Interviewer: How does a small protein grip a surface where greasy side chains lie among charges and exposed backbone that need polar partners? Our target is a bacterial Ldh family oxidoreductase.

Target sequence: MNRPPEESTLIAARDLRAFAAAALTAAGLRPDHAEQLGELLTNGDLRGVRSHGVRQLGSYCPSLRDGQLNPNPELAVLKDTDNAVLVGGDGGLGYAPMMEATERAIPKARERGVAVAASCQHGHYGSAGHYVRRALQDGCCAFSVQGHTLRFGEPNPNPDQRPASATWGNPPICFGMPGADEPPFILDAACCILGGEDIEHADHLQQLIPAAFFKSMGYTAVSSIFGGAFAGTDSAAAAALAAKWPGGSHGGGLTVIMDLGLFANPDTVRKNNDIMVRGVRQTMKPVIGYEEATLPGTPEYRNEETRSRDGIPLGSEEVDILRNVAGEFKVDLPTALRV

Starting 94-residue minibinder: SDDDEPTPEERELLAELARDLQDGDFAALIQKLEDALGKPYSENTLRQMAEIIIQSLMSINISPEESSKLVKLLIEVLEKARAQFGPDAVKDLF

The predicted pose of the binder on its target:
């Protein structure tokens, strides 16, 4: 989804952002979080990350209205040490608490070399790239993972009747390193080959490709342990929130933030990253029909430049989602999206 | 080993699939796979198709609907490899 759909409707980023914030506010989300989330979702569409863009309004707005997620969370700083920050999300979406923790940890990393931001007691935090890119803006490199409290069924003494081990989700992961003159390196990915709705295929895939299945399960476990267990997602506080906010209680996140000058001069590190980005572009075989090979992060950077200037191309499915949200939540549809 | 070299047609198909993956155009990738899987392929080509599908499933850009279709296509590619080349074909994918 980094390229526009063949049939698309262009919308200015400013108008899309304003619509997203208005829709989230109409769904009950506190206005400052609605503005933040509207910006983060729109940034996804600017970069061509459509699955984590404004189409998410179709699920988030009903979830906020219907009591799955706390629409008016009060974030809490649960830990604040020289090298770490933990922010509780009070049963809301994970974007605000993970961003708050990230922003608080950046000056700690700049001062002390390394700091860790964590969040808990929230729902999904979207793309892991949101927090990594934020750190890259302030002289750091970073990686981030999302996790959640893992839930297991009752022990089953019959091993043949047990579910395959990849049944606990497909969480996001991101790694980022800034450049000087070239786009940053940003690998923003999903950890597992199976989403929740495809779990019925897990036994079959385990038999067909056990090594790839095991690697995929291992990456999911890394994300769930480091972004979940390590953030303390299984707690009495989370259990209490689950009674009120079923979709917003057991999520967690982790963002590790490192000062760019931790080992070498920051300017040298940025130029070394440029060598990698430029080296791939200039010496590697591009895909047929393309002029250049690229590292992760370059297509998103170029999309953001073009789409900030020319508008964001939305496919018919995204437009239909936004029209349905506008009608359901009684928000004005931007002129560009009107039939 | 030299007999496993892809044909020009197989090379072109793999390149088109890799481009769709790089672009995040999973609808196009799915359609090309659906159109292609009625024909026989070398084990190396089926391995590369499976690798492209696996990478697509790990893409942050894929939708749930596209993911479900690609899981089914992955199973079809793997079963095709087993039918043509035996029960252990492509089993060592990473």

Designer: Structures and outcomes here are computed, not measured, with each effect drawn from comparing predicted interfaces. Each round mutates the parent sequence, the best binder so far, which only an improvement replaces.

Interviewer: Do N61T and R82F favour or disfavour binding?

Designer: They are predicted to disfavour it. In the parent sequence, loop residue N61 hydrogen-bonds to target N2, and R82 on helix 4 rests against target L208. The variant cannot be placed reliably, so its contacts offer no explanation.

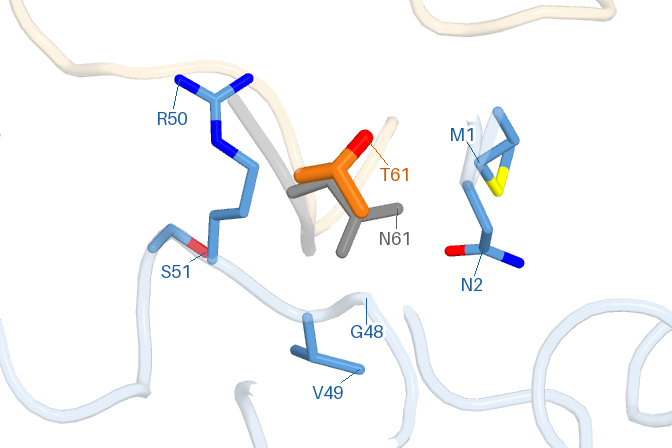
N61T near target N2 and V49, with the old side chain gray, the new one orange and the target blue. Each close-up shows one of several predicted models, with close polar atoms joined by dashes; the discussion ignores those that don't recur across predictions.

Interviewer: Which way do S67H, I75A and F94M shift affinity?

Designer: Sharply downward, in the prediction. Originally, S67 hydrogen-bonds to target D198, I75 meets target H201 and L205, and F94 meets target K215. Alanine may leave a hydrophobic gap, but the variant's placement is uncertain and no mutation is isolated.

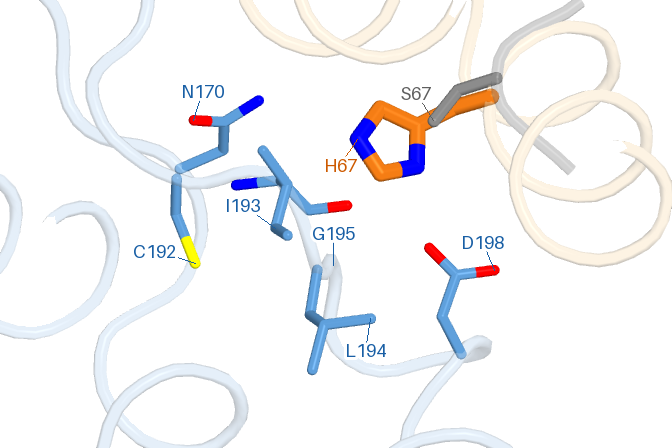
S67H near target I193, L194 and D198.

Interviewer: Any binding penalty from S63L and F94W?

Designer: None; it's a predicted bonus, and both carry forward. Loop residue 63, previously without a steady partner, now reaches target S51 and R55. At the binder's tail, tryptophan keeps target K215 and adds A212, S216 and Y219. Both plausibly bury more surface.

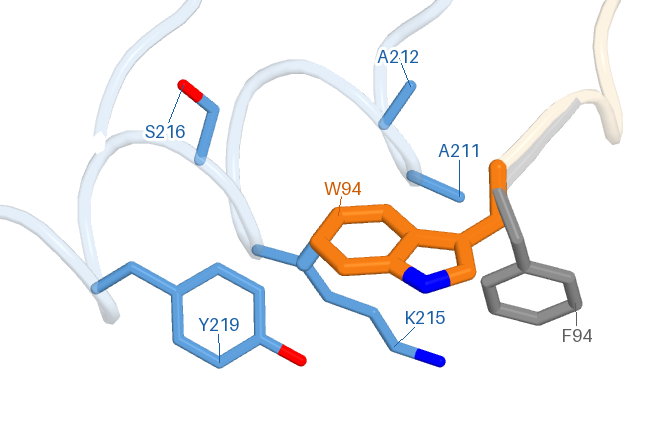
F94W beside target A212, K215, S216 and Y219.

Interviewer: Better, worse or tie for A15Y, L74M and W94Y?

Designer: A predicted tie. Position 15 on helix 1 still meets target I288, and 74 on helix 4 still meets target L205. Y94 lies against target A211 and K215, so another aromatic seems tolerable.

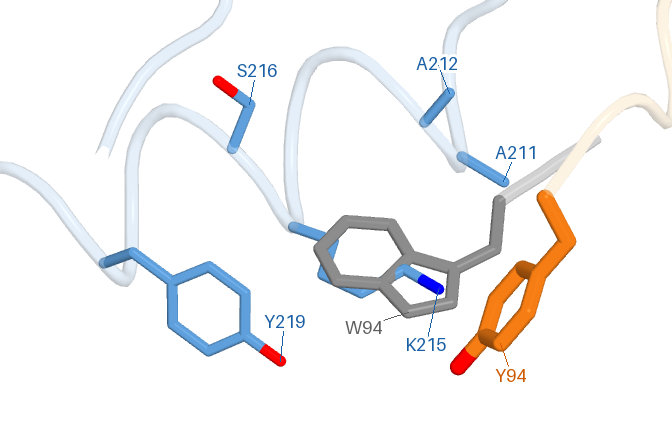
W94Y beside target A211, K215 and Y219.

Interviewer: Is binding favoured by S68D and I75K?

Designer: It is strongly disfavoured in the model. On helix 4, position 68 trades its hydrogen bond with target D198 for the backbone of target G196. Position 75 leaves target H201, L205 and L208 for H204. Repulsion between acids and lost hydrophobic cover could both contribute.

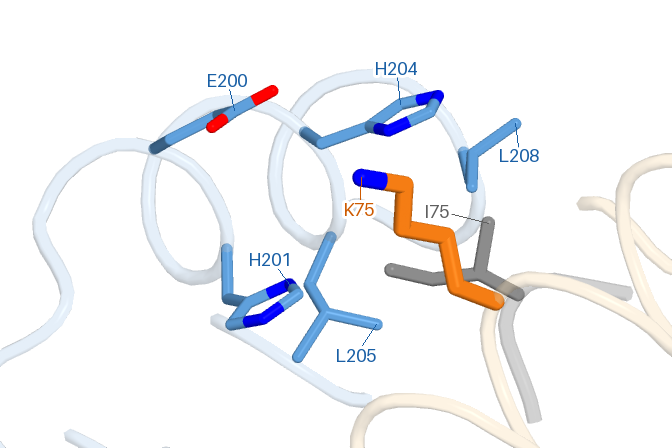
I75K among target H201, H204, L205 and L208.

Interviewer: Where does affinity go with A18L and L93A?

Designer: It is expected to stay level. Position 18 only grazes target V287 either way. In the tail, alanine gives up contact with target I209 and a backbone hydrogen bond to target A212, without evident cost.

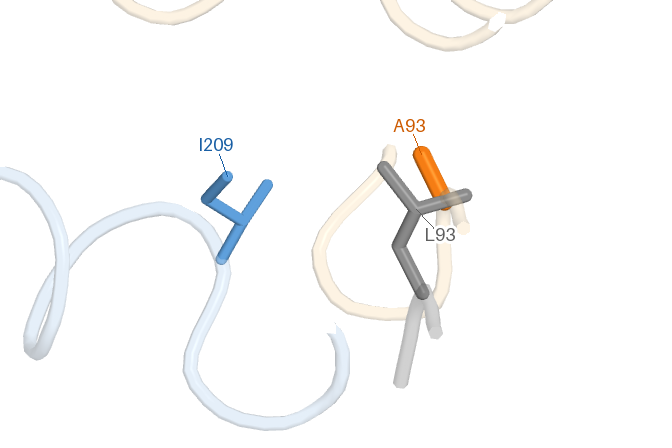
L93A beside target I209.

Interviewer: Is there a penalty for L57I, K91G and L93V?

Designer: None predicted, and no bonus either. I57 on helix 3 keeps target I193, while V93 keeps target I209 but drops the backbone bond. Glycine loosens the contact with target P210. The aliphatic swaps probably preserve enough packing.

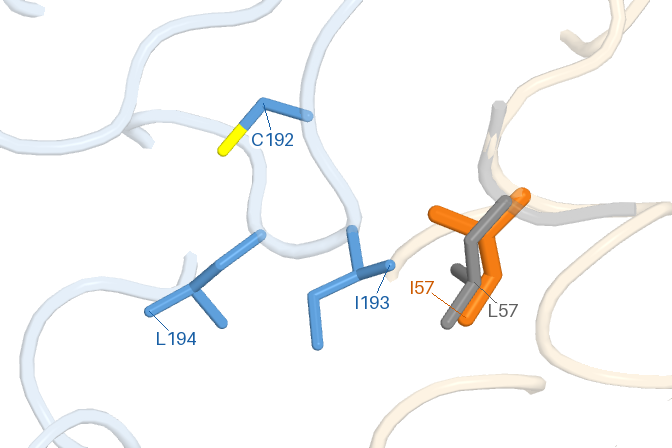
L57I beside target C192, I193 and L194.

Interviewer: How would you tag E16A with L93A?

Designer: A computed tie. Position 16 has no lasting partner before or after. A93 again lets go of target I209, which binder I54 now reaches, perhaps compensating.

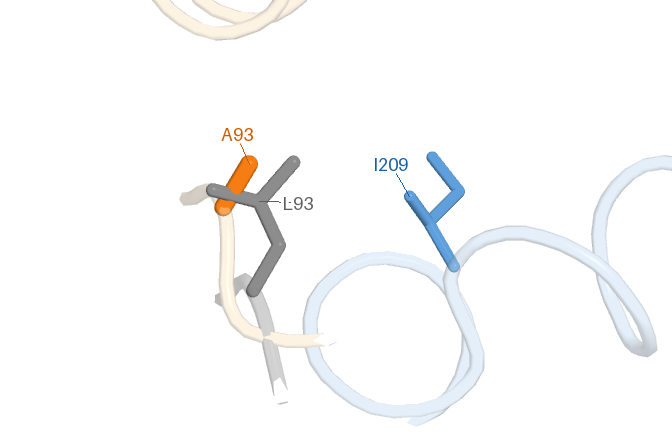
L93A next to target I209.

Interviewer: Do S68R, L74Y and L78W favour binding?

Designer: They are predicted to disfavour it heavily. In the parent sequence, S68 bonds to target D198, and the leucines cover target L205, L208 and I209. Bulkier residues may crowd this face of helix 4, though no dependable arrangement emerges to show it.

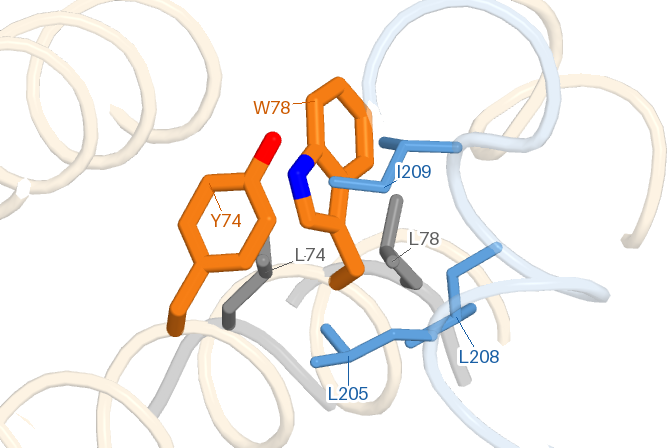
L78W and L74Y near target L205, L208 and I209.

Interviewer: In which direction do R82Y and W94I move affinity?

Designer: Downward, by prediction. Y82 keeps target L208 and adds a hydrogen bond to its backbone. However, I94 merely skims target A212 and K215 and loses S216 and Y219, suggesting that the missing ring matters.

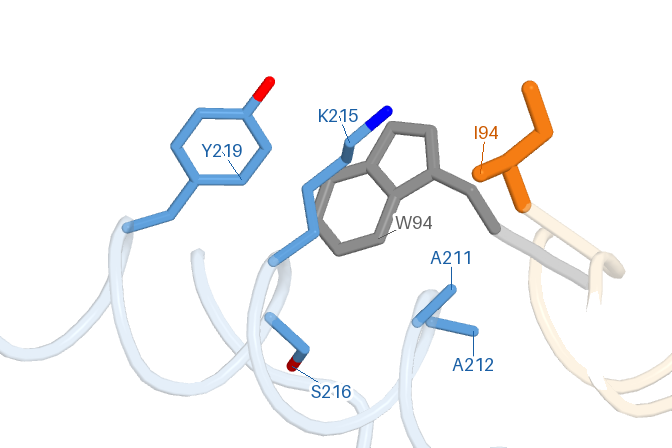
W94I beside target A212, K215, S216 and Y219.

Interviewer: Do A15E, N61S and L63D cost anything?

Designer: Yes, a modelled penalty. E15 still meets target I288, but S61 loses the hydrogen bond to target N2. D63 replaces packing against target S51 and R55 with a salt bridge to R55, possibly offset by repulsion from nearby target E317.

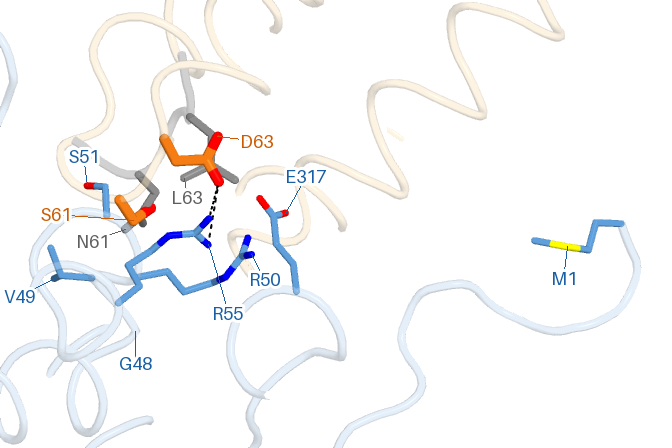
N61S and L63D near target S51, R55 and E317.

Interviewer: Better, worse or tie for Q22Y, S67R and L93I?

Designer: Better, as modelled, so this becomes the parent sequence. Y22 on helix 1 keeps target V287 and adds packing and a backbone hydrogen bond with target M1. Position 67 stays loosely engaged, and I93 preserves leucine's contacts. Tyrosine is a plausible contributor, but this round doesn't isolate it.

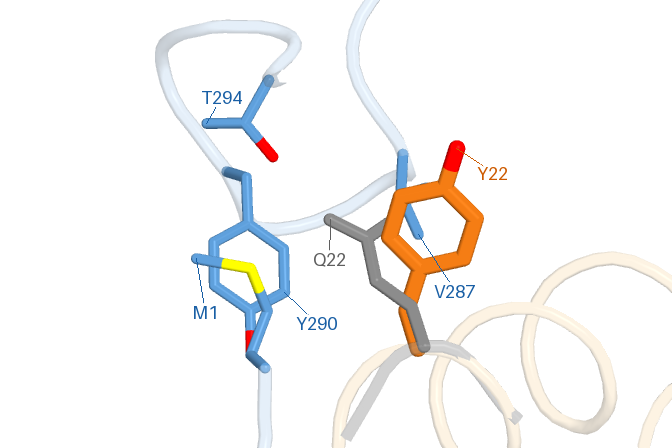
Q22Y among target M1, V287, Y290 and T294.

Interviewer: Do I60V and S68T favour or disfavour binding?

Designer: Neither, the prediction says. Loop residue V60 stops packing against target H52 but retains V49, D188 and A189. Threonine, with a hydroxyl like serine's, keeps the bond to target D198.

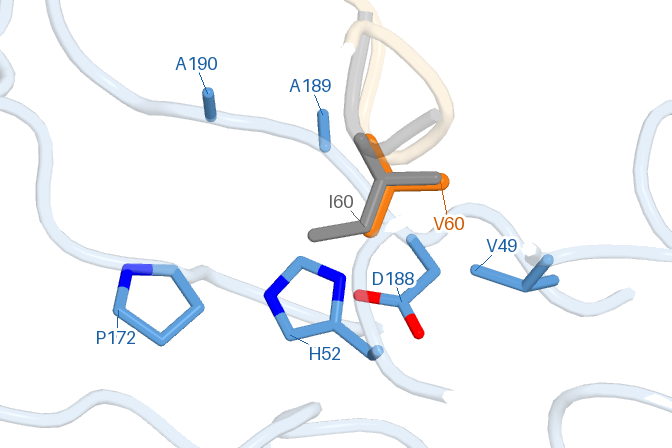
I60V among target V49, H52, D188 and A189.

Interviewer: Which way does affinity shift with V71N and I93V?

Designer: It is expected to drop. V71 on helix 4 nestles against target L194, D198 and H201, which polar asparagine only brushes. V93 keeps target I209 but loses its backbone bond. Since V93 appears in an earlier tie, suspicion leans toward V71N.

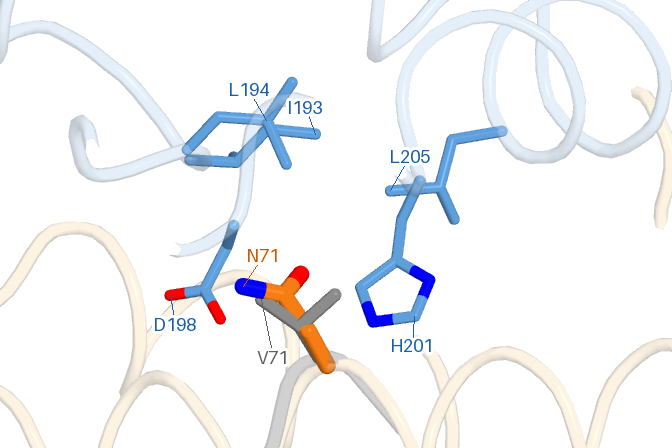
V71N near target L194, D198 and H201.

Interviewer: Any penalty from I62L and K91R?

Designer: No predicted penalty, and no bonus. Loop position 62 still just grazes target S51. R91 keeps target P210 and adds a hydrogen bond to the backbone of target Q207, without net benefit.

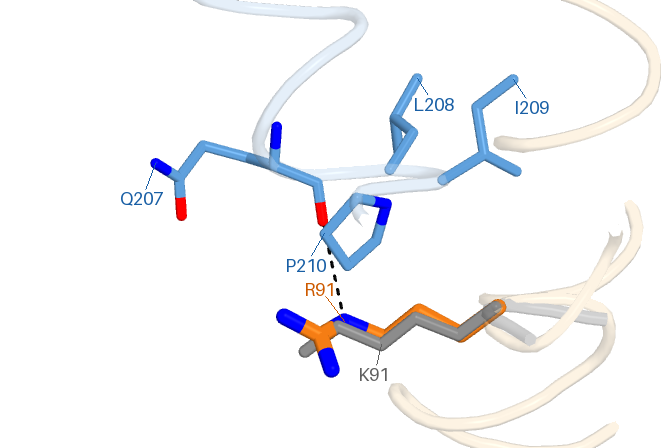
K91R beside target Q207 and P210.

Interviewer: What tag do A18E and M58F get?

Designer: Better, by prediction, and both join the parent sequence. Position 18 remains marginal beside target V287. F58 on helix 3 keeps the backbone bond to target A190 and contacts with C191 and I193, exchanging target Y219 for C192 and S216. A rigid ring may fill this space better, though E18 could contribute.

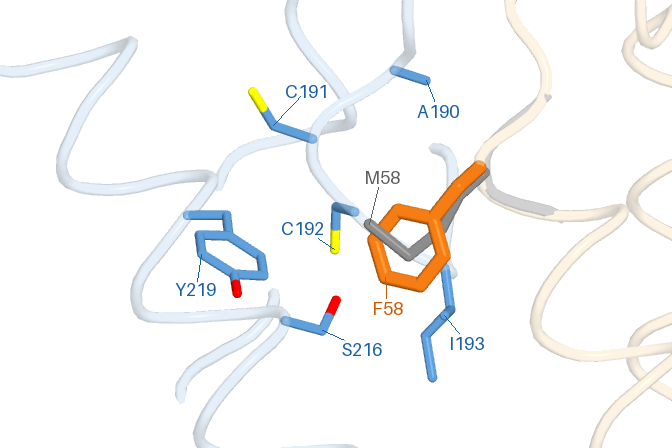
M58F among target C191, C192, I193 and S216.

Interviewer: Is binding favoured by G24D and D88E?

Designer: It is disfavoured in the model. Neither loop position has a steady partner beforehand, and E88 gains none. D24 hydrogen-bonds to the backbone of target N2, while binder D23 loses its own bond there. Glycine's flexibility may matter more than the salt bridges gained elsewhere.

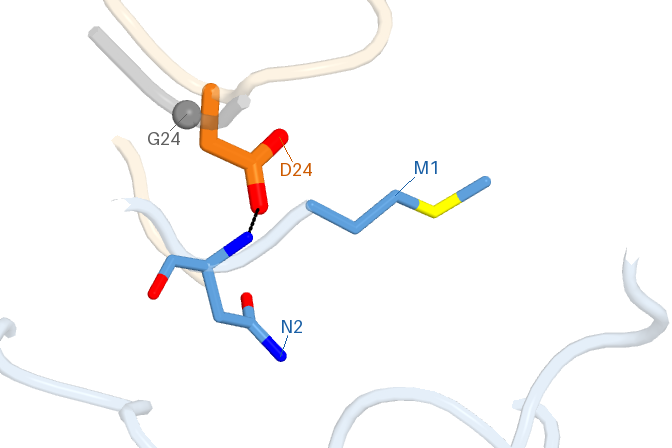
G24D beside target M1 and N2.

Interviewer: Which design comes out best overall?

Designer: The one carrying A18E, Q22Y, M58F, S63L, S67R, L93I and F94W. It is predicted to be far better than the start, with a confidently modelled interface.

Final sequence: SDDDEPTPEERELLAELERDLYDGDFAALIQKLEDALGKPYSENTLRQMAEIIIQSLFSINILPEERSKLVKLLIEVLEKARAQFGPDAVKDIW

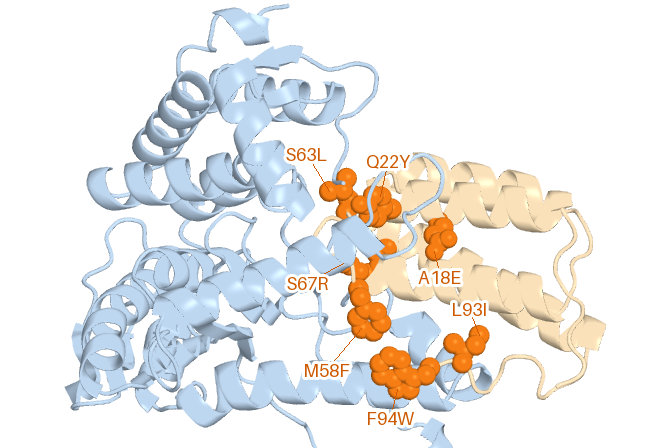
The final complex, with the target pale blue, the binder pale orange and mutated side chains as orange spheres.

Interviewer: What does this target want from a binder?

Designer: The predictions favour aromatics at binder positions 22, 58 and 94 and leucine at 63, although these arrive in groups, and W94 ends up packed only against target K215. On helix 4, they favour moderately sized hydrophobic residues at 71, 74, 75 and 78, facing target L194, H201, L205, L208 and I209, with a small hydroxyl at 68 for target D198. They also support keeping binder G24 and N61, and the backbone hydrogen bonds from 23, 58 and 60. Positions 91 and 93 are more forgiving.

The poorer variants suggest avoiding polarity at 71, charge or truncation at 75, large rings at 74 and 78 together, charge at 68, an acid at 63, and loss of the ring at 94.